The odd one out at this site was an arginine. It sat in a loop of the target, a positive charge on a surface that carried more acids than bases, and any antibody landing there had to answer both kinds of charge. The target was a winged helix-turn-helix transcriptional regulator from Enterococcus diestrammenae, a member of a family of DNA-binding proteins, and the stretch used here may be one domain of it.

Target sequence: MEVLQTQDFTLCPKFEKAFTILGKKWNGLILDVLVEDGPQRFVDLAKKIPDVSDRVLVERLKELAAEGILVKHQNLYSLTDKGIDLENSLISVKQWSEKWITEAECS

The binder was an antibody Fv, a heavy-chain and a light-chain variable domain, numbered sequentially along each chain.

Starting design, heavy chain then light chain: VH: EVQLLESGGGLVQPGGSLRLSCAASGFDFILYAMSWVRQAPGKGLEWVSAISRLKGKTYYADSVKGRFTISRDNSKNTLYLQMNSLRAEDTAVYYCARAYVANGGVFELWGRGTLVTVSS VL: QSVLTQPPSVSAAPGQKVTISCSGSSSDVYLDFLSWYQQLPGTAPKLLIYDASKRPSGIPDRFSGSKSGTSATLGITGLQTGDEADYYCGTWDVDLKATVFGGGTKLTVL

Predicted complex (target, then binder):
């Protein structure tokens, strides 16, 4: 039985949703900071993510919280169990980037 | 079986050095932050150091900064603690712990510990 | 030393309920990330509760966690002699970038 569609070219709606979340600029970096450094105040998170405005960061955090990927408790943002699972799924991508992307390409 | 096994403890004189190891098995070591937590005889728990997953950002308690170095070898599934300039107050059982969430956080899995005694 | 204060001991009879408190000594203590550990005599600590109230897999529901104000509470119902242990609270302190532990509470089952 096919997943949701009989069409071979169509992504599963669940997998398409995942790429929509990860494909927004800064979402990957937000998650990376939270898994590496733990719970963060907004101002500290903003300092760690280059070139993001406060308005856009607030918007991204609100969206990720609505998806259940992170949560705000008092003045701290942290990954939920769902967010940690998502970050674990990205480890191969991080290993790929360490292997293939040079320091010169990061600057 | 998921486990952490510490080794390298022993008796050492003040000013000496020891290197502790923690062998991880039964889980994907690279996905987890790791910590050292110690317990002096008859005392409570004291966090010592943490290292984030992958190549790892490191964190240290003030009491050990500059003397202890945490590291990990992901190819060997092993966590290390290099302890230099040891003092009597470093005497403790040293536990290796796997963090439940990001570094320095919830300790979901613990080793059995290894005793370090710093004495003349 | 510790920003987290626990009573040094508590006791109760088998089958009863006991609670263990953990109080922040400063408004900067984040109880939302508080965890509870059991240390049976001669053994390593074991995680009972994380994020104030969540139980990891394998921990029976007679162990519970809650928080109110600057205080967190571990509750143990249906107390068994095997629950006799030291209990520690701990939390991540964002400012110190360190885990801090309470001083521990000895539970005696009479």
């Amino acid at each position: 039985m096919e997943v949701l569609q009989t069409q071979d070219f169509t992504l599963c709606p669940k997998f398409e949703k995942a790429f929509t979340i990860l494909g927004k600029k800064w979402n990957g970096l937000i998650l990376d900071v939270l898994v590496e450094d733990g719970p963060q105040r907004f101002v500290d998170l903003a300092k760690k993510i280059p070139d993001v405005s406060d308005r856009v960061l607030v918007e991204r955090l609100k969206e990720l919280a609505a998806e259940g990927i992170l949560v705000k408790h008092q003045n701290l943002y942290s990954l939920t169990d769902k967010g940690i699972d998502l970050e674990n799924s990205l480890i191969s991508v991080k290993q790929w980037s360490e292997k293939w992307i040079t320091e010169a390409e990061c600057s | 079986e998921v486990q952490l096994l510490e080794s390298g403890g022993g008796l050492v004189q003040p000013g000496g050095s020891l290197r502790l190891s923690c062998a991880a098995s039964g889980f994907d070591f690279i996905l987890y932050a790791m910590s050292w937590v110690r317990q002096a005889p008859g005392k409570g728990l004291e966090w010592v150091s943490a290292i984030s997953r992958l190549k790892g950002k490191t964190y240290y308690a003030d009491s050990v900064k500059g003397r202890f170095t945490i590291s990990r070898d992901n190819s060997k599934n092993t966590l290390y603690l290099q302890m230099n300039s040891l003092r009597a107050e470093d005497t403790a059982v040293y536990y290796c712990a796997r963090a439940y969430v990001a570094n320095g956080g919830v300790f979901e899995l613990w080793g059995r510990g290894t005793l370090v005694t710093v004495s003349s | 030393q510790s920003v987290l204060t626990q009573p040094p001991s508590v006791s109760a009879a088998p089958g009863q309920k006991v609670t263990i408190s953990c109080s922040g000594s400063s408004s900067d203590v984040y109880l939302d990330f508080l965890s509870w550990y059991q240390q049976l005599p001669g053994t390593a600590p074991k995680l009972l509760i994380y994020d104030a109230s969540k139980r990891p897999s394998g921990i029976p529901d007679r162990f519970s966690g809650s928080k109110s104000g600057t205080s967190a509470t571990l509750g143990i119902t249906g107390l068994q002699t095997g629950d006799e242990a030291d209990y520690y609270c701990g939390t991540w302190d964002v400012d110190l970038k360190a885990t801090v532990f309470g001083g521990g509470t000895k539970l005696t089952v009479l």

Both the structures and the verdicts came out of a computer; nothing here was measured at the bench.

That arginine was target Arg41, and in the starting model light-chain Asp95 held it with a salt bridge while light-chain Tyr30 hydrogen-bonded to it. Across the site, heavy-chain Arg53 made a salt bridge with target Glu87 and lay against Val35 and Ile91. Heavy-chain Lys57 paired with target Asp37, and light-chain Trp92 covered target Pro39. This was the first baseline, and each mutant was built on the best design so far.

So, heavy-chain V101L with light-chain Y30E and D32L, versus the baseline: the mutant was predicted to bind weaker. Heavy-chain Val101, in CDR-H3, had only grazed target Ile84. In CDR-L1, Tyr30 had hydrogen-bonded to Arg41 and Asn75 and covered Leu76, while Asp32 had rested on His73. The model could not place the new side chains reliably. One likely factor was the loss of Tyr30's aromatic ring over Leu76. The baseline stayed put.

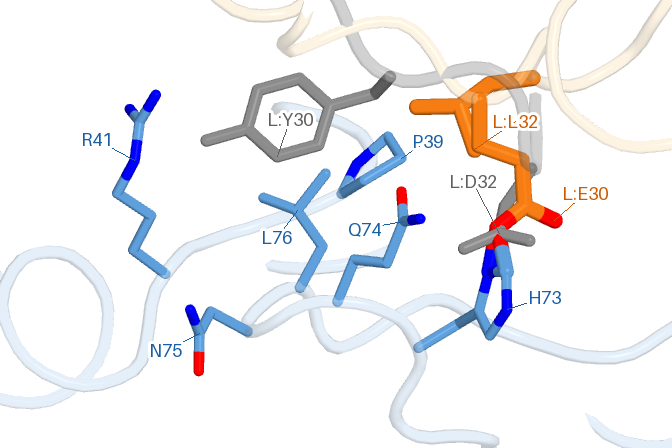
Light-chain Y30E and D32L near target Arg41, His73, Gln74, Asn75 and Leu76, with the old side chains in gray, the new ones in orange and the target's residues in blue. Throughout, dashed lines are the polar contacts of just the one model drawn; only those that persist from model to model count as bonds in the text.

With heavy-chain I30D, light-chain Y50L and light-chain D95E in place, the binder was predicted to bind the target worse. Ile30, in CDR-H1, had made only slight contact with target Gln95. Light-chain Tyr50, a framework residue, had hydrogen-bonded to target Asp81, and Asp95, in CDR-L3, had held Arg41. No trustworthy placement came back for the replacements. Leucine's side chain cannot hydrogen-bond, so losing the tie to Asp81 may have contributed. None of the three was kept.

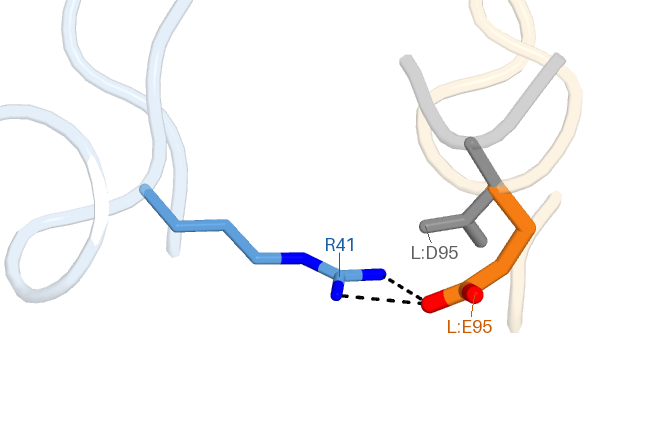
Light-chain D95E beside target Arg41.

Under heavy-chain R53K and Y100F with light-chain D95P, predicted affinity for the target went down, and by a wide margin. Arg53, in CDR-H2, had been the busiest residue in the interface: besides its salt bridge and packing, it hydrogen-bonded to Asn88 and to the backbone of Glu87, all despite sitting near the like charge of target Lys94. Tyr100, in CDR-H3, had brushed Asp81 and Ile84. The mutant's contacts could not be read with confidence. Proline has no charge to offer Arg41, which probably hurt, but the three substitutions were never separated. The baseline was unchanged.

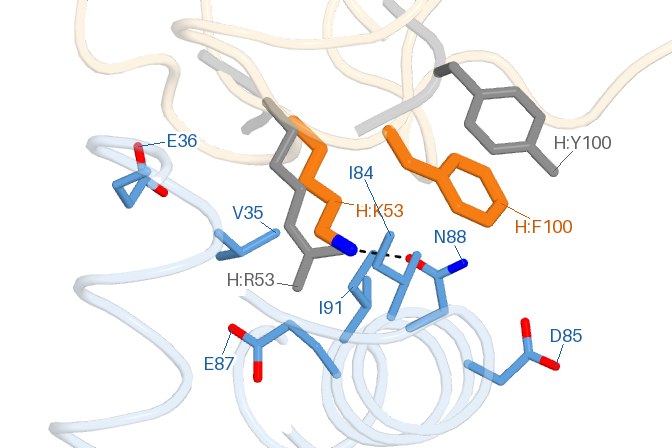
Heavy-chain R53K and Y100F among target Val35, Glu36, Ile84, Asp85, Glu87, Asn88 and Ile91.

So, heavy-chain R53N and A102V with light-chain Y30M, versus the baseline: the mutant was predicted to bind weaker. Asparagine removed the positive charge that had faced Glu87, and methionine removed the ring and hydroxyl of Tyr30. Heavy-chain Ala102, in CDR-H3, had only skimmed Val35 and Glu36. Again the new contacts were too uncertain to interpret. The lost charge at position 53 was a reasonable suspect, no more than that. The starting design remained the baseline.

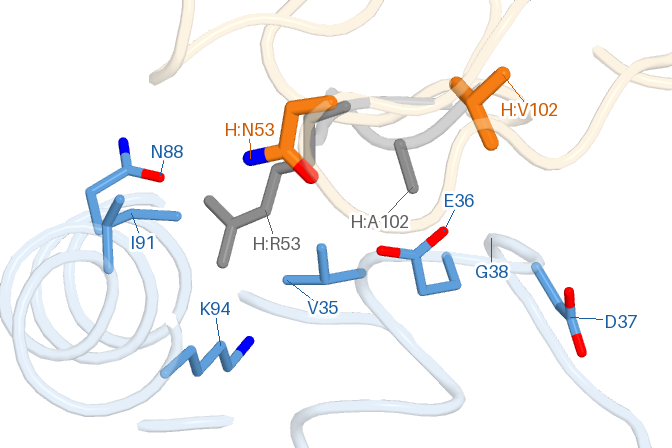
Heavy-chain R53N and A102V near target Val35, Glu36, Asp37, Gly38, Asn88, Ile91 and Lys94.

With heavy-chain Y100R and V101T and light-chain W92F in place, the binder was predicted to bind the target better. Where Tyr100 had merely brushed the target, Arg100 formed a salt bridge with Asp81 and packed against Ile84. Thr101 now lay against Val35, and Phe92, in CDR-L3, kept the aromatic cover over Pro39. Light-chain Lys54 also gained a salt bridge with Asp81. Opposite charges meeting at Asp81 probably helped, though the three changes arrived together. All three were carried forward as the new baseline.

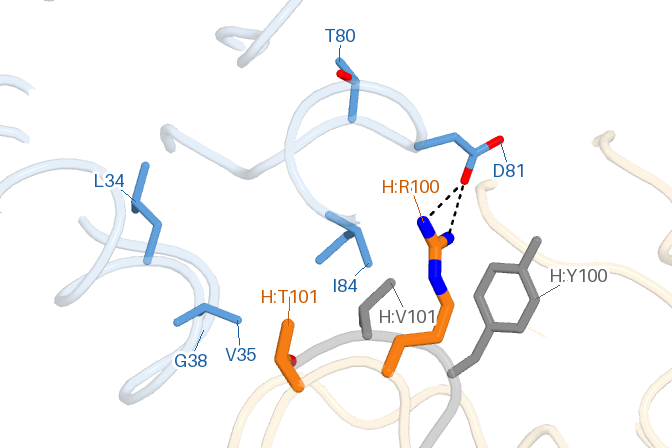
Heavy-chain Y100R and V101T near target Leu34, Val35, Gly38, Thr80, Asp81 and Ile84.

Under heavy-chain K57N and G105Y, predicted affinity for the target went up. In CDR-H2, Lys57's salt bridge with Asp37 became a hydrogen bond from Asn57. In CDR-H3, Gly105 had made no lasting contact, whereas Tyr105 packed on Pro39. The whole pose shifted: Arg53 gained a salt bridge with Glu36, while heavy-chain Leu54 let go of Ile91 and Gln95. The added aromatic surface on Pro39 may have helped, but the shift blurred the credit. Both substitutions joined the baseline.

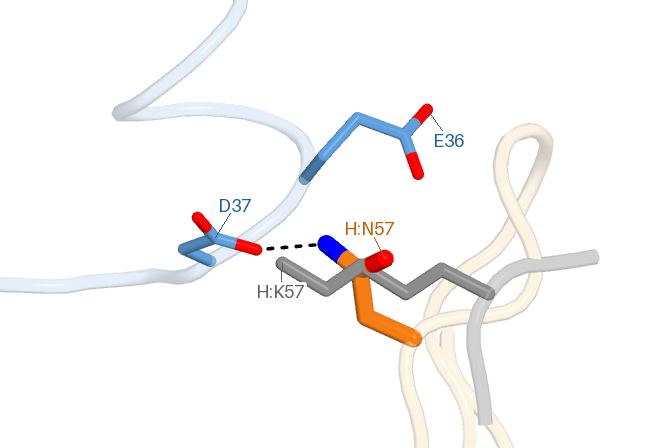
Heavy-chain K57N facing target Glu36 and Asp37.

So, heavy-chain I30L and N103S with light-chain K97R, versus the baseline: the mutant was predicted to bind weaker. In the shifted pose Ile30 had packed on Ile91; Leu30 only grazed it. Asn103, in CDR-H3, had touched several residues lightly, and Ser103 touched fewer. Arg97, in CDR-L3, gained a hydrogen bond to the backbone of Asp37, though it stayed near the like charge of Lys48. The looser contact with Ile91 may have outweighed that gain. The baseline held.

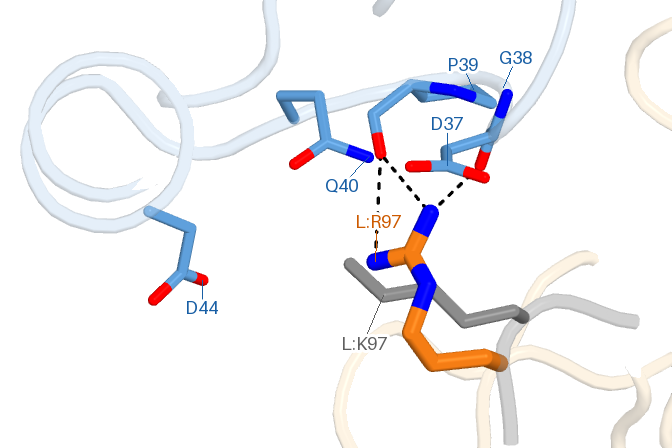
Light-chain K97R near target Asp37, Gly38, Pro39, Gln40 and Asp44.

With heavy-chain K55L and Y105F in place, the binder was predicted to bind the target much worse. Lys55, in CDR-H2, had made a salt bridge with target Asp32. Leu55 lost it, keeping only the packing on Glu36 and a hydrogen bond there from its own backbone. Phe105 still packed on Pro39. An uncharged leucine cannot answer an aspartate, which likely mattered, although the missing tyrosine hydroxyl could not be ruled out. Neither change was kept.

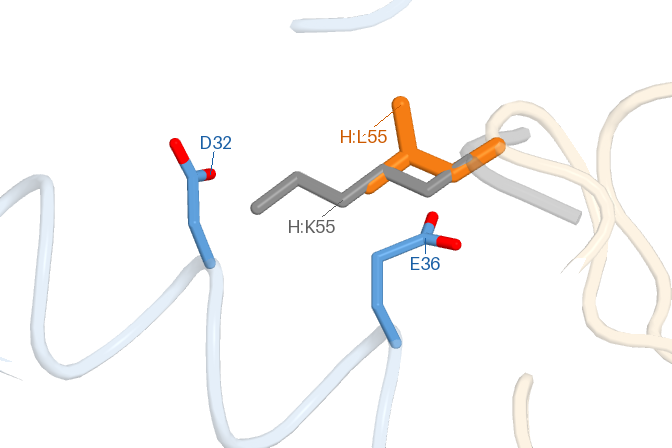
Heavy-chain K55L near target Asp32 and Glu36.

Under heavy-chain S52T and light-chain V94A, predicted affinity for the target went down sharply. Thr52, in CDR-H2, kept both the hydrogen bond and the packing that Ser52 had made with Glu36. Ala94, in CDR-L3, only skimmed Arg41 and Leu76, where Val94 had packed on both. Leu54 also gave up its backbone hydrogen bond to Glu36. A smaller side chain at 94 buries less surface, yet the contacts hardly accounted for so large a drop. The baseline did not move.

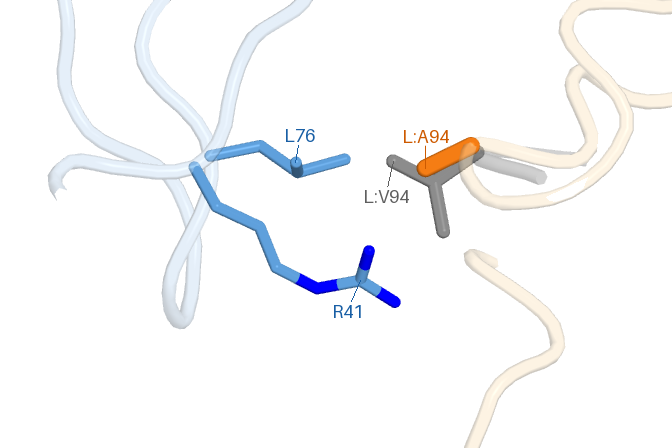
Light-chain V94A near target Arg41 and Leu76.

So, heavy-chain R100S and N103P with light-chain Y30D, versus the baseline: the mutant was predicted to bind weaker. Ser100 still packed on Ile84 but lost the salt bridge with Asp81. Pro103 made no lasting contact. Tyr30 had by then settled on Gln74 and Leu76, with a hydrogen bond to Asn75, and Asp30 barely reached that area. Serine carries no charge for Asp81, a plausible part of the cost. The baseline kept Arg100, Asn103 and Tyr30.

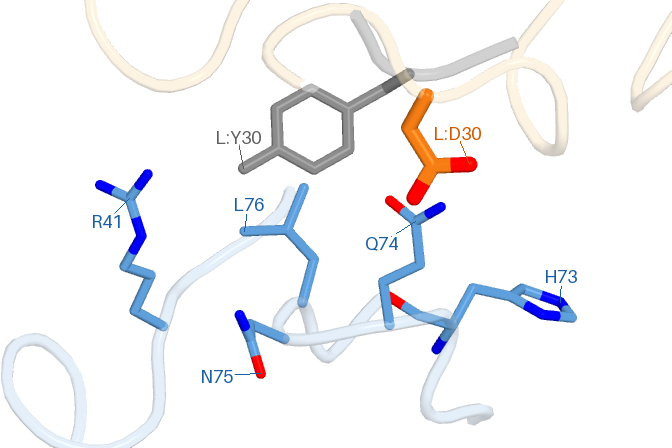
Light-chain Y30D among target Arg41, His73, Gln74, Asn75 and Leu76.

With light-chain S27T, Y30S and F92D in place, the binder was predicted to bind the target much worse. Thr27, in CDR-L1, touched Gln74 as faintly as Ser27 had. Ser30 kept only slight contact with His73 and Leu76, and Asp92 only slight contact with Pro39, where Phe92 had packed on Pro39 and Leu76 together. Two aromatic rings had gone from a largely greasy patch, which probably explained much of the fall. The baseline was retained.

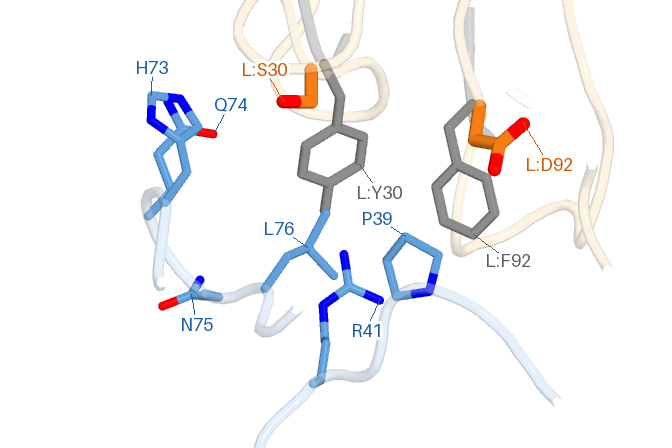
Light-chain Y30S and F92D near target Pro39, Arg41, His73, Gln74, Asn75 and Leu76.

Under heavy-chain A99F with light-chain S53N and K97R, predicted affinity for the target went up. Position 99, in CDR-H3, and position 53, in CDR-L2, made no lasting contact before or after. The visible change was at Arg97, which hydrogen-bonded to the backbones of Asp37 and Pro39 while staying close to Lys48. Those bonds may have helped, but K97R had also appeared in a weaker mutant, so it could not take sole credit. All three substitutions entered the baseline.

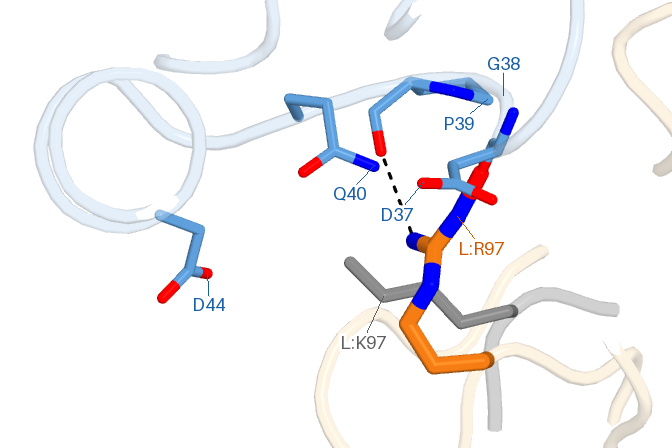
Light-chain K97R near target Asp37, Gly38, Pro39, Gln40 and Asp44.

So, heavy-chain S52E with light-chain D32K, versus the baseline: the mutant was predicted to bind far weaker. Ser52 had hydrogen-bonded to Glu36 and packed on it. Light-chain Asp32 had packed on Gln74 and reached it with a backbone hydrogen bond. The model gave no dependable position for either new residue. A glutamate at 52 would probably have set one negative charge against another at Glu36. The baseline carried on unchanged.

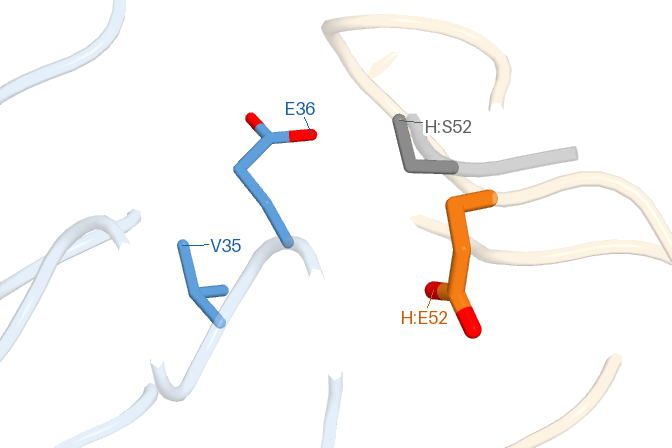
Heavy-chain S52E near target Val35 and Glu36.

With heavy-chain N57D and Y105D in place, the binder was predicted to bind the target much worse. Asn57's hydrogen bond to Asp37 gave way to two like charges side by side, and Asp105 lost the packing on Pro39. Nearby, Lys55 dropped its salt bridge with Asp32 and heavy-chain Tyr59 its hydrogen bond to Asp37. Repulsion between the aspartates was a likely contributor. Neither substitution was adopted.

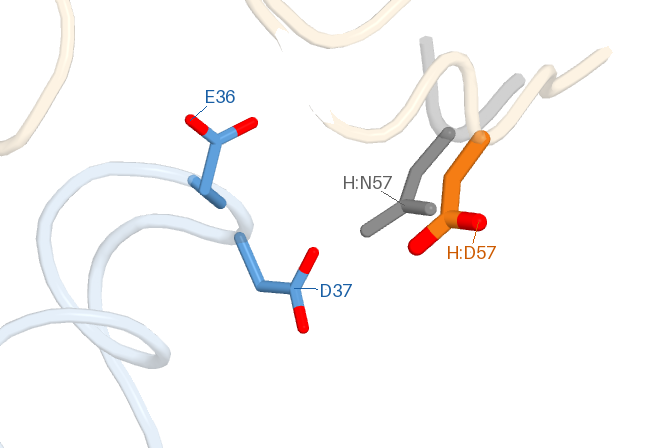
Heavy-chain N57D near target Glu36 and Asp37.

Under heavy-chain L31F and light-chain F92T, predicted affinity for the target went down by a large step. Phe31, in CDR-H1, kept Leu31's packing on Asn88 and added Ile91. Thr92, however, made no lasting contact, and Asp95 lost its salt bridge with Arg41. Losing the ring at 92 probably cost more than Phe31 brought in. The baseline kept Leu31 and Phe92.

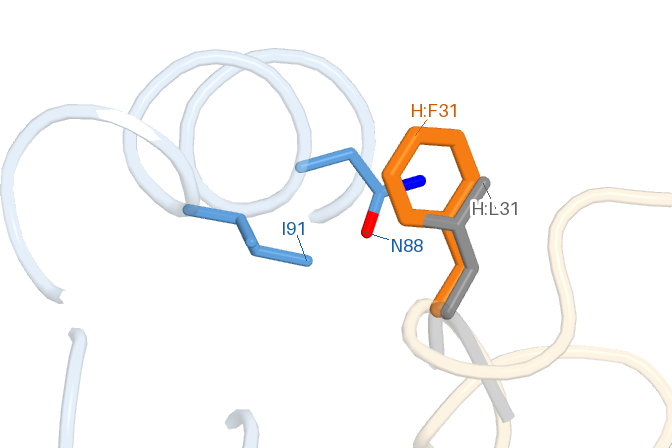
Heavy-chain L31F near target Asn88 and Ile91.

So, heavy-chain R53Q and Y105P with light-chain V29A, versus the baseline: the mutant was predicted to bind far weaker. Arg53 by now bridged both Glu36 and Glu87, and Gln53 only brushed Val35 and Glu36. Pro105 still packed on Pro39, and Val29, in CDR-L1, had scarcely touched Gln74 anyway. Glutamine has no charge to pair with the two glutamates, which was probably part of the damage. The baseline stood.

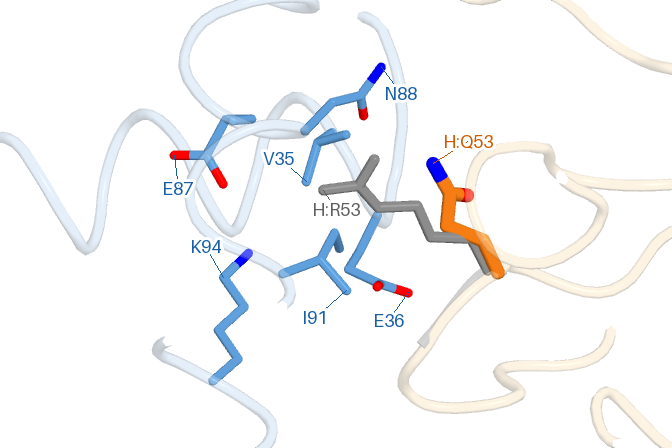
Heavy-chain R53Q among target Val35, Glu36, Glu87, Asn88, Ile91 and Lys94.

With heavy-chain S52R, L54M and K55Q in place, the binder was predicted to bind the target worse. Arg52 packed on Glu36 and hydrogen-bonded to its backbone, and Met54 packed on Ile91 as well as Lys94. Gln55 made no lasting contact, so the salt bridge with Asp32 was gone. That missing charge may have outweighed the gains beside it. The set was dropped.

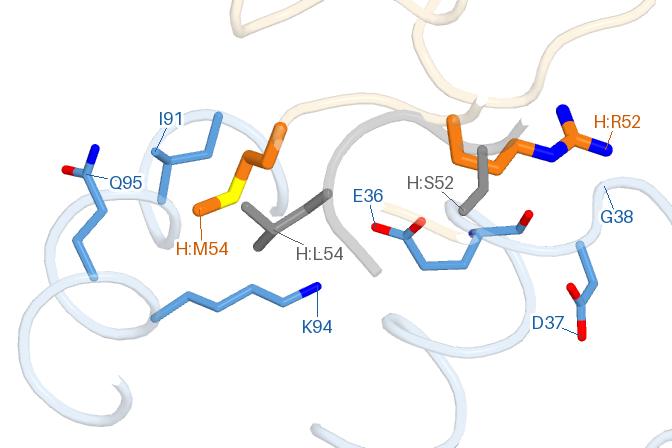
Heavy-chain S52R and L54M near target Glu36, Asp37, Gly38, Ile91, Lys94 and Gln95.

Under heavy-chain R53Y with light-chain Y30M and R97T, predicted affinity for the target went down heavily. Tyr53 kept the packing on Val35 and Ile91 but none of Arg53's salt bridges or hydrogen bonds. Met30 made no lasting contact, and Thr97 only grazed Asp37. Tyrosine could replace the bulk of arginine but not its charge, a probable share of the loss. The baseline was left as it was.

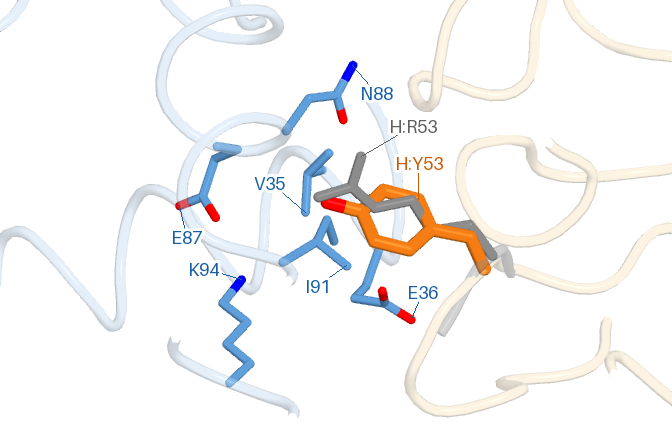
Heavy-chain R53Y among target Val35, Glu36, Glu87, Asn88, Ile91 and Lys94.

The overall best was therefore the baseline set by A99F, S53N and K97R. It also carried heavy-chain K57N, Y100R, V101T and G105Y and light-chain W92F, and it was predicted to bind far better than the starting design.

Final design, heavy chain then light chain: VH: EVQLLESGGGLVQPGGSLRLSCAASGFDFILYAMSWVRQAPGKGLEWVSAISRLKGNTYYADSVKGRFTISRDNSKNTLYLQMNSLRAEDTAVYYCARFRTANGYVFELWGRGTLVTVSS VL: QSVLTQPPSVSAAPGQKVTISCSGSSSDVYLDFLSWYQQLPGTAPKLLIYDANKRPSGIPDRFSGSKSGTSATLGITGLQTGDEADYYCGTFDVDLRATVFGGGTKLTVL

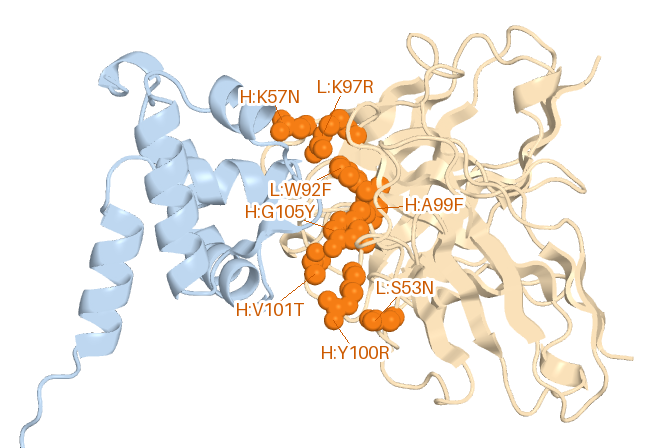
The whole final complex, with the target in pale blue, the binder in pale orange and the side chains that differ from the start as orange spheres.

What did this target want from a binder? On the heavy chain, the predictions favored positive charge facing the acids. Arginine at 53 served Glu36 and Glu87, and lysine, asparagine, glutamine and tyrosine there all sat in weaker mutants. Lysine at 55 answered Asp32, where leucine and glutamine did not. Arginine at 100 suited Asp81. Serine at 52 was favored beside Glu36, and asparagine at 57 beside Asp37. Tyrosine at 105 covered Pro39, though phenylalanine and proline packed there too, in mutants that fared worse.

On the light chain, the predictions favored tyrosine at 30, an aromatic at 92 and valine at 94, over Leu76 and its neighbors. Aspartate at 95 suited Arg41; glutamate carried the same charge but came in a weaker mutant. Arginine at 97 looked useful, with mixed evidence.

The things to avoid were acids facing Glu36 or Asp37, uncharged side chains at heavy-chain 53 and 55, and small or acidic ones at light-chain 30 and 92. Because substitutions were always tried in groups, each of these remained a leaning of the predictions, not a proven rule.